Mutations in a minibinder against the UPF0102 protein EA412_04760

The starting design was a 71-residue, three-helix minibinder that lay with its first helix against the target, the UPF0102 protein EA412_04760 from Bacteroidota. Every binding outcome here, like every structure, came from computation rather than measurement.

Target sequence: MSMENLEKGKKGEKLAKEYLLNKGYSIIAENWRSGRSEIDIIAKIENTLVFAEVKTRSTDYFGHPEESIGKQKKKMLQRGANNFLEDYAFEVEVRFDVISIIITNTQRKIYHIEDAFFMIEDDEGFRSVD

Starting binder sequence: SRKKERLANYRLQLRQLRSIIRRYGKDSPLAIEARKQLYAERKKYPDDVEKWREIVKLAEKYLEEVKKEAQ

This is the structural model for those sequences.
Amino acid sequence: MSMENLEKGKKGEKLAKEYLLNKGYSIIAENWRSGRSEIDIIAKIENTLVFAEVKTRSTDYFGHPEESIGKQKKKMLQRGANNFLEDYAFEVEVRFDVISIIITNTQRKIYHIEDAFFMIEDDEGFRSVD
Amino acid sequence: SRKKERLANYRLQLRQLRSIIRRYGKDSPLAIEARKQLYAERKKYPDDVEKWREIVKLAEKYLEEVKKEAQ
Repeated sequence: MSMENLEKGKKGEKLAKEYLLNKGYSIIAENWRSGRSEIDIIAKIENTLVFAEVKTRSTDYFGHPEESIGKQKKKMLQRGANNFLEDYAFEVEVRFDVISIIITNTQRKIYHIEDAFFMIEDDEGFRSVD
Repeated sequence: SRKKERLANYRLQLRQLRSIIRRYGKDSPLAIEARKQLYAERKKYPDDVEKWREIVKLAEKYLEEVKKEAQ
């Protein structure tokens, strides 16, 4: 099970990359890290940078996609995107996406959720004293 | 306070807003909600005002570009 989960995770990221390439994206970076921030895929399509989180599951029972990325992870993705853009001198649009990969014994499914989040509404901690 | 980080977040959100407006239109529910959140963030930090002119000009430029393409 542990070894099987690691192999499914690697396969999921490969499938997500291939999916994006087939849709016309170019891949800018994979498993990009800056400080504590980790971004699974940074891709580009037209004038848009897409910061994508890849989630791999072994069962197709429905879930709540809006609950699949926690607040802390969203915050880390936002910080990572800002860090990446600091050295990216071009004016680009930005998207945060989730690519959900389901790998079972009988099927593989890809759900691409564009605009998975815009902003962390609960980021008032640094303003609460005002 | 981290003024520099907040300004980076404003720019990031404007880059997201531009994409949303281009794809869904300025009056779409997602675009309306995104603009509302951006304005609320502005009101929280009035001391960031020296950069607001740049941010507002960029937002107005994006909205004008979307209007031209929709016409």

Near the start of helix 1, binder E5 formed a salt bridge with target R79, and binder L12 rested among target Q78, A81, V94 and F96. Binder R15, R18 and R22 lined the acidic stretch around target E91 and E93, while binder R23 and Y24 reached target D115. Binder Q13, Q16 and I20, with A34 and Q37 from helix 2, surrounded target F118. From helix 3, binder Y62 hydrogen-bonded to target E91. Each step mutated the best design so far, called the parent, and only improvements were carried forward.

Step 1 was R23Y+Y24H+A34V+K44D. Binder R23 had formed salt bridges with target E114 and D115, Y24 had hydrogen-bonded to D115, and A34 had touched F118; K44 had no stable contact. With these mutations applied, binding was predicted to go down sharply. The binder shifted, and of the new residues only H24 still grazed the target. Losing the bonds to the acidic pair probably mattered, although the mutations were not separated.

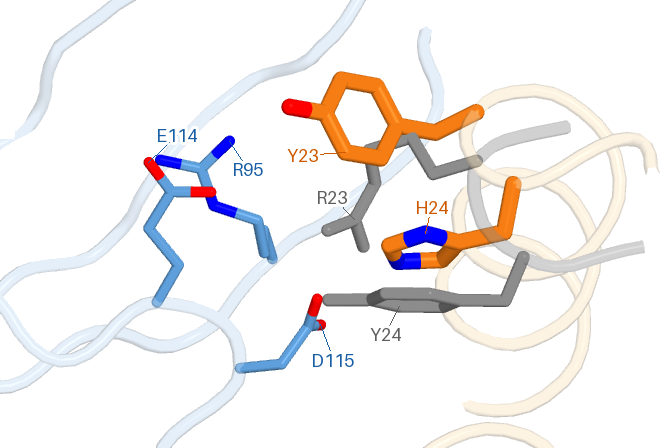
R23Y and Y24H near target R95, E114 and D115, with old side chains gray, new ones orange and target residues blue. Only one of the repeated predictions is pictured each time, with dashes for its possible hydrogen bonds; only those that persist from model to model count as bonds in the text.

Step 2, R15E, reversed a charge in the middle of helix 1. The arginine had paired with target E91, lain against E93 and V94, and hydrogen-bonded to the backbone of V92, while its own backbone bonded to that of V94. In the parent, R15E seemed highly unfavorable to predicted binding. No reliable placement emerged, plausibly because target E91 and E93 repelled the glutamate.

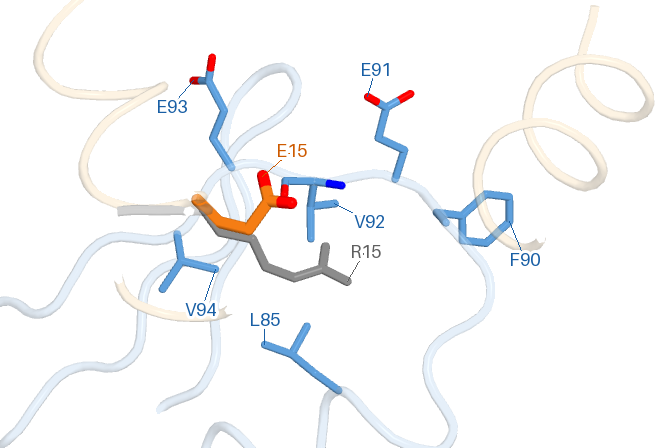
R15E beside target L85 and F90 through V94.

Step 3 was N9H+Q13N+L17F+Q37N. Binder N9 had hydrogen-bonded to target N82, while Q13, Q37 and, marginally, L17 had touched target F118. The computed consequence for complex formation was a large loss. H9 and N13 now met target M119, N37 skimmed it, and F17 found no partner. Binder L30 reached F118, but apparently did not make up for the original contacts.

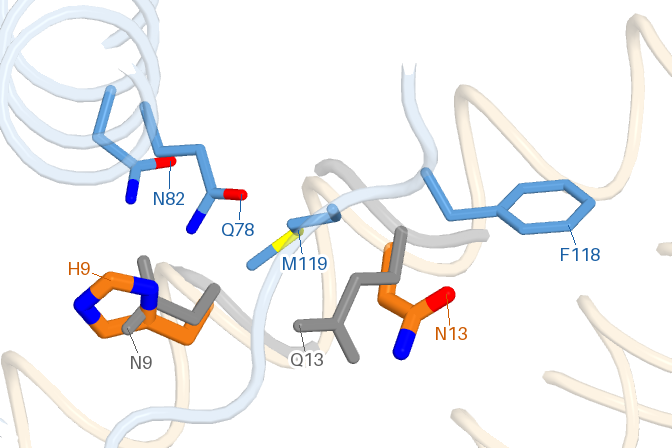
N9H and Q13N with target Q78, N82, F118 and M119.

Step 4, R15M, replaced the arginine that paired with target E91 by a long, uncharged side chain. Binding was predicted to stay about flat. The binder shifted, and methionine settled against target L85, F90, V92 and V94, keeping the backbone bond to V94. Nonpolar contact seemed able to compensate for the lost salt bridge.

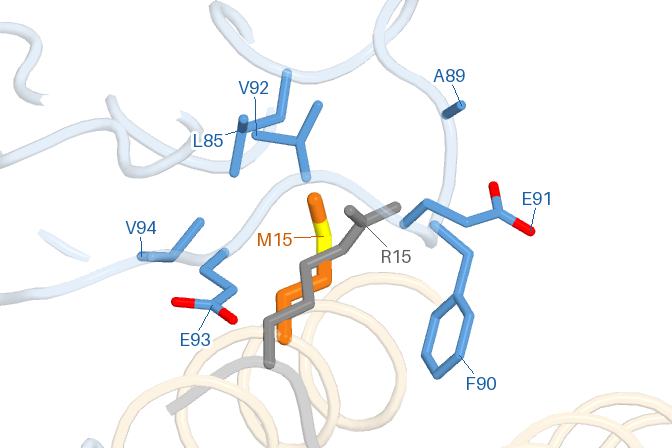
R15M among target L85 and A89 through V94.

Step 5, R6M, changed a helix 1 residue with no lasting target contact. It appeared unfavorable to modelled binding. Methionine made no lasting contact either, so the contacts did not explain the decline.

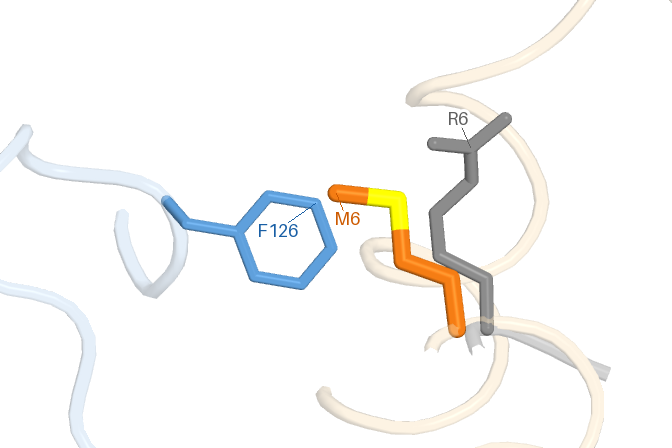
R6M shown with target F126.

Step 6, R15L, put a shorter, branched side chain where arginine had spanned target E91 through V94. The predicted consequence was a loss of binding. Leucine kept the backbone bond and touched target E93 and V94, while binder R18 lost its packing against E93. Leucine probably lacked the reach to replace the salt bridge with methionine's contacts at target L85 and F90.

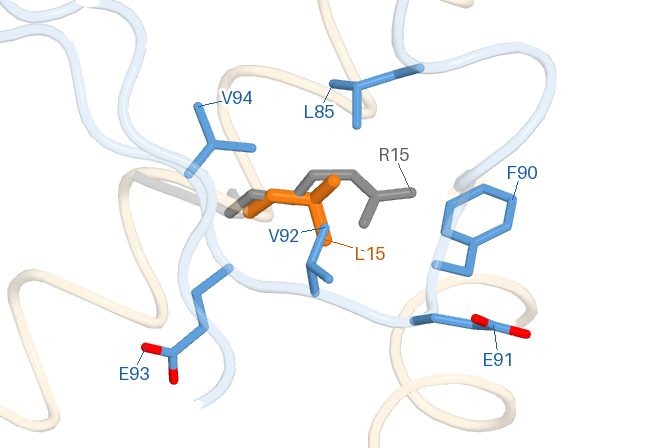
R15L beside target L85 and F90 through V94.

Step 7, N9P, replaced the helix 1 asparagine bonded to target N82. With proline there, binding was expected to drop steeply. The binder could not be placed with confidence. Proline lacks the backbone amide hydrogen that a helix uses, so it may have distorted the main binding helix as well as removing the bond.

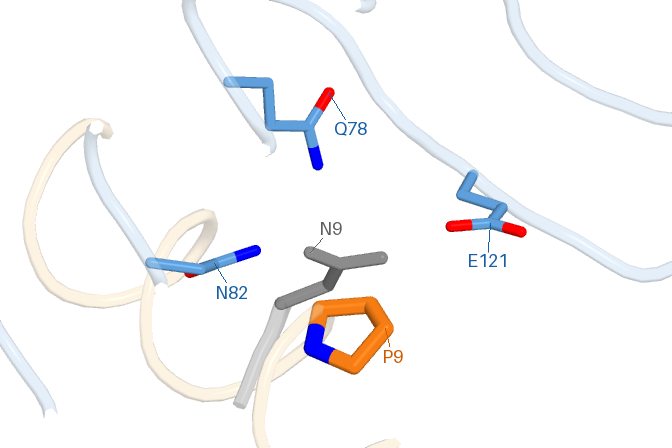
N9P with target Q78, N82 and E121.

Step 8, R23Q, neutralized the arginine that lay against target R95 and paired with target E114 and D115. It seemed strongly unfavorable to predicted binding. The binder moved, and glutamine only brushed the acidic pair. Those salt bridges were evidently worth more than any relief from the like charge of R95.

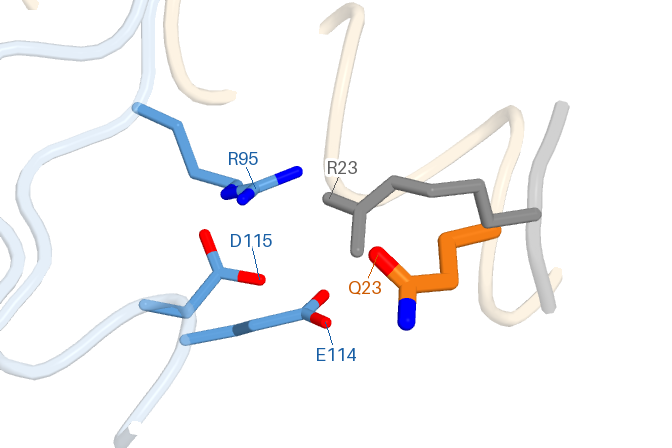
R23Q near target R95, E114 and D115.

Step 9, K51D, reversed a charge in helix 3 at a position with no stable target contact. The computed effect on complex formation was a gain, and the variant became the parent. Aspartate also stayed off the target, although binder Y62 now leaned on target E91. Any benefit was presumably indirect, and the contacts did not establish its cause.

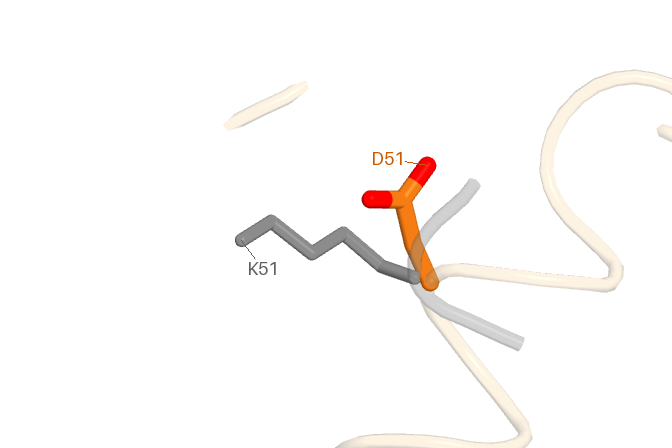
K51D, with no target residue close enough to be drawn.

Step 10 was I20S+R23K+Q37E+K44N. Binder I20 had grazed target D115 and F118, R23 had paired with E114 and D115, Q37 had touched F118, and K44 had been free. With this set applied, predicted binding fell sharply. Lysine kept the salt bridges, S20 touched F118 and E37 met target I120. Elsewhere, bonds formed and broke, including a lost salt bridge between binder R11 and target E91. These changes pointed to no single cause.

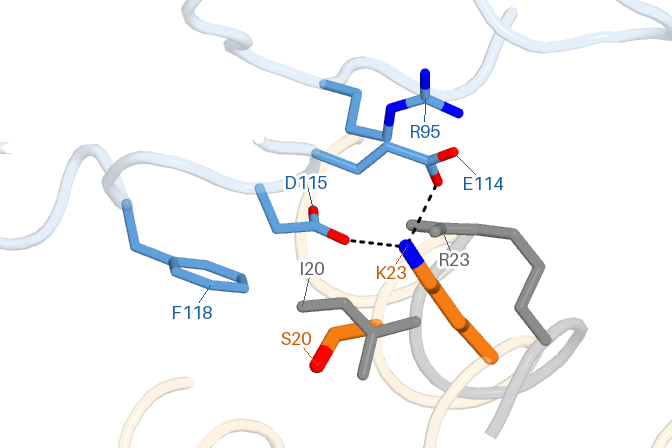
R23K and I20S with target R95, E114, D115 and F118.

Step 11 was R15K+S19L+R22M+R23I, all in helix 1. Binder R15 had paired with target E91, S19 had touched E93, R22 had bonded to target E46, T48 and E93, and R23 had held E114 and D115. The combination appeared very unfavorable to modelled binding. No dependable complex was found, probably because nonpolar side chains now faced acidic groups that are costly to bury without partners.

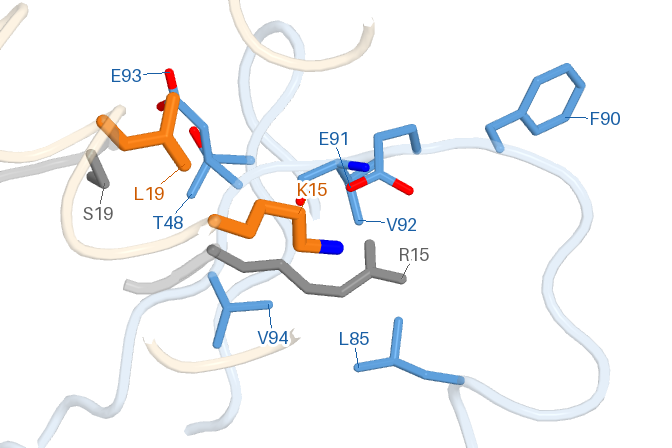
R15K and S19L, laid onto the earlier design's pose, with target T48, L85 and F90 through V94.

Step 12 was R15K alone, at the arginine touching target L85 and E91 through V94. Its predicted consequence was little difference in binding, and the parent was retained. Lysine kept the E91 salt bridge and the contacts with E93 and V94, though not the bond to V92. A long, flexible cation seemed an adequate substitute, suggesting that the loss in step 11 involved the other mutations.

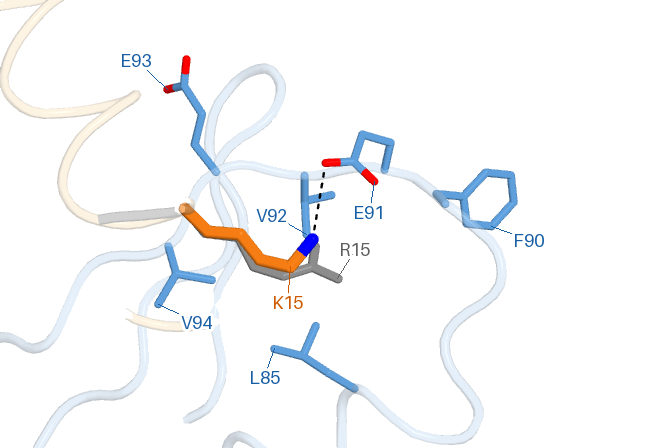
R15K beside target L85 and F90 through V94.

Step 13 was E5I+R15E+R18Q+A59S. Binder E5 had paired with target R79, and R15 and R18 with target E91; A59 in helix 3 had no regular contact. With these applied, binding was predicted to go far down. The binder had no reliable placement, as with R15E alone. That charge reversal may have been sufficient, leaving the other effects unknown.

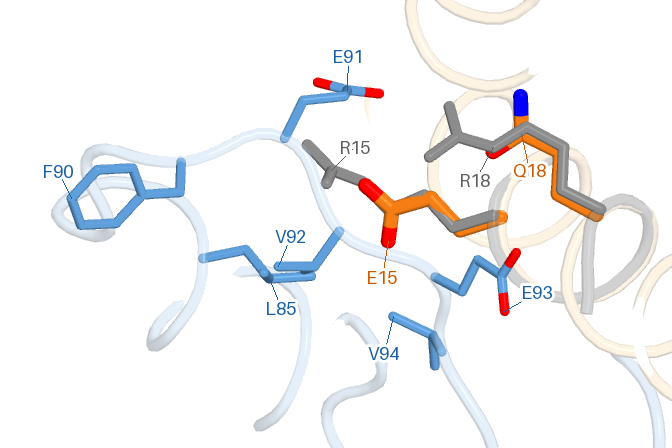
R15E and R18Q, laid onto the earlier design's pose, with target L85 and F90 through V94.

Step 14, R18A+Q37N+E41R+L58E, involved every helix. Binder R18 had paired with target E91 and touched E93, Q37 had rested on F118, and E41 and L58 had skimmed target E121 and E91, respectively. The set seemed favorable to predicted binding and joined K51D in the parent. R41 formed a salt bridge with target D122, A18 still touched E93, and N37 and E58 grazed F118 and F90. Binder R15 exchanged its salt bridge for hydrogen bonds to the backbone of target Y88 and A89, and binder L14 met F90. A closer fit to this loop and better charge matching at position 41 may both have helped, but no mutation could be credited alone.

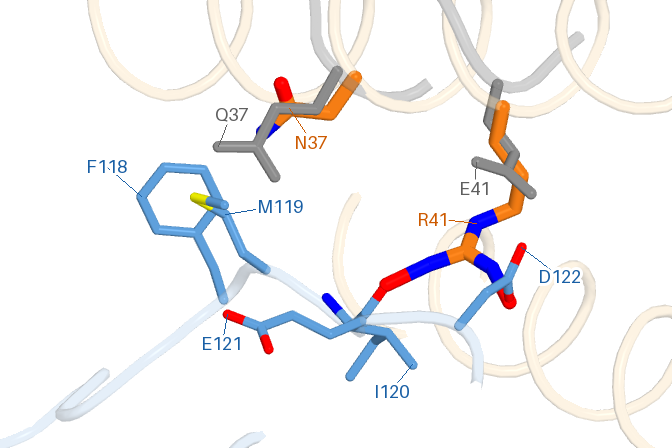
E41R and Q37N with target F118 through D122.

Step 15, Y62D, replaced the helix 3 tyrosine, which by then hydrogen-bonded to target N47 and E93 and lay against F90, E91 and E93. The computed result for complex formation was a loss. Aspartate touched only the like-charged E91, and binder L14 and A59 came away from target F90. Both repulsion and removal of the ring probably loosened the hold on this loop.

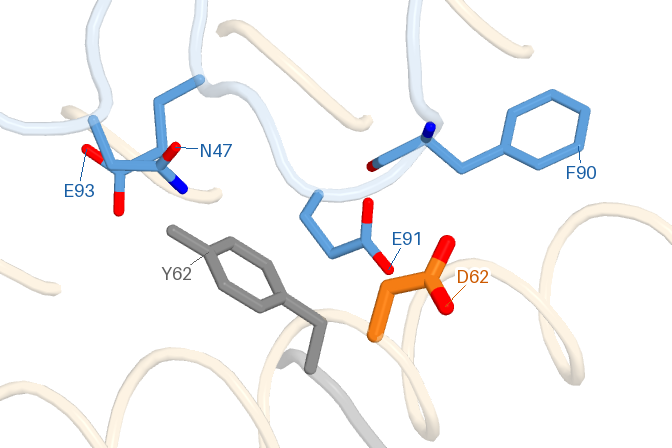
Y62D near target N47, F90, E91 and E93.

Step 16, W52I, changed a helix 3 tryptophan that had no persistent target contact. With it applied, binding was predicted to go up, and it was carried forward. Isoleucine also stayed clear of the target, but binder L12 gained contact with target N82, and binder R15 bonded to the backbone of target F90. The smaller side chain may have let the helices settle differently.

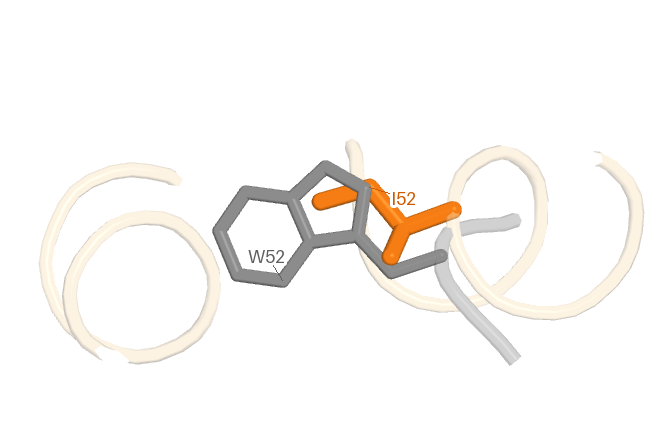
W52I, with no target residue close enough to be drawn.

Step 17, A18S, added a hydroxyl to the helix 1 alanine resting on target E93. In the parent it seemed markedly unfavorable to computed binding. Serine gained a hydrogen bond to E93 and other contacts appeared, while binder E58 left target F90. These contacts did not account for so large a decline; serine's weaker preference for helices may have contributed.

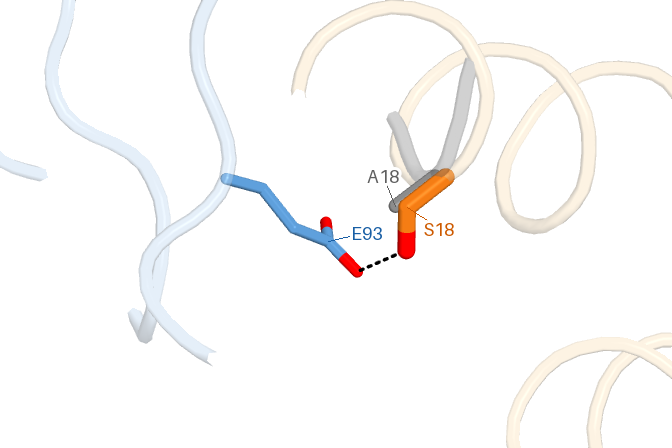
A18S beside target E93.

Step 18, Y62K, put a positive charge in place of the tyrosine that contacted target N47, F90, E91 and E93. The predicted consequence was a large loss of binding. Lysine formed a salt bridge with E91, but binder L14 left F90 and binder R15 lost its bonds to target Y88 and A89. Since either charge at position 62 did worse than tyrosine, its ring and hydroxyl probably mattered more than charge pairing.

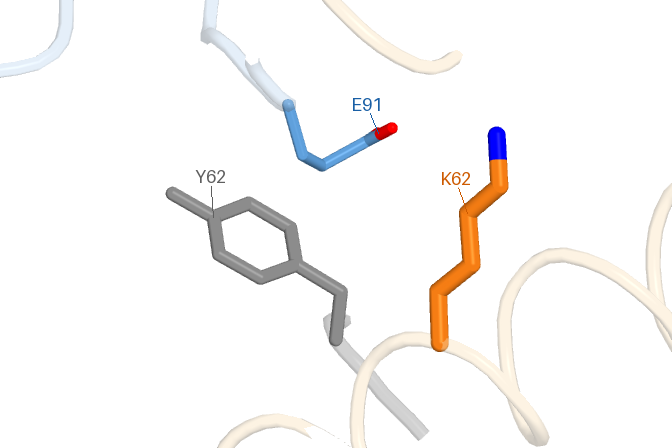
Y62K with target E91, the old binder laid onto the new pose.

The best design came from step 16 and carried R18A+Q37N+E41R+K51D+W52I+L58E. It was predicted to bind far better than the starting design, with a confidently modelled interface.

Final binder sequence: SRKKERLANYRLQLRQLASIIRRYGKDSPLAIEARKNLYARRKKYPDDVEDIREIVKEAEKYLEEVKKEAQ

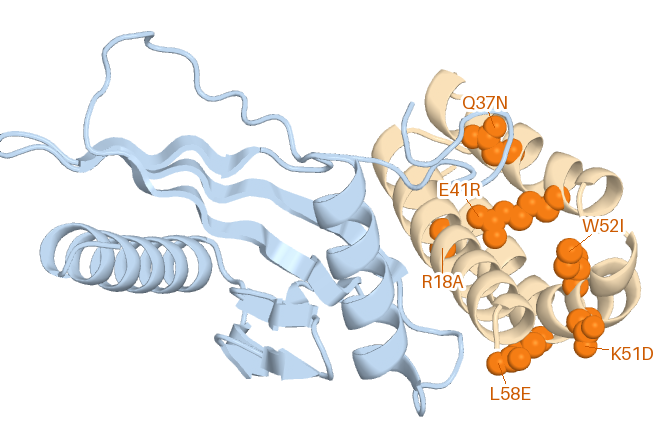
The whole final complex, with the target pale blue, the binder pale orange and side chains that differ from the start as orange spheres.

Overall, the predictions favored an interface carried by helix 1 and supported by helix 3. Binder position 15 needed a long, flexible side chain: arginine ultimately bonded to the backbone of the target loop around F90, and methionine and lysine had matched it in earlier parents. Position 23 favored arginine facing target E114 and D115, and position 62 favored tyrosine against target F90 and E93. Alanine suited position 18 much better than serine. Binder L12 in the largely nonpolar patch at target V94 and F96, N9 at target N82, Q16 and I20 at target F118, and R22 at target E93 completed the core of the interface, although their individual needs were less well tested.

Away from the interface, the predictions favored D51 and I52, and arginine over methionine at position 6. They argued against glutamate or leucine at 15, proline at 9, glutamine at 23, aspartate or lysine at 62, and a run of nonpolar residues where helix 1 faced the target's acidic side chains.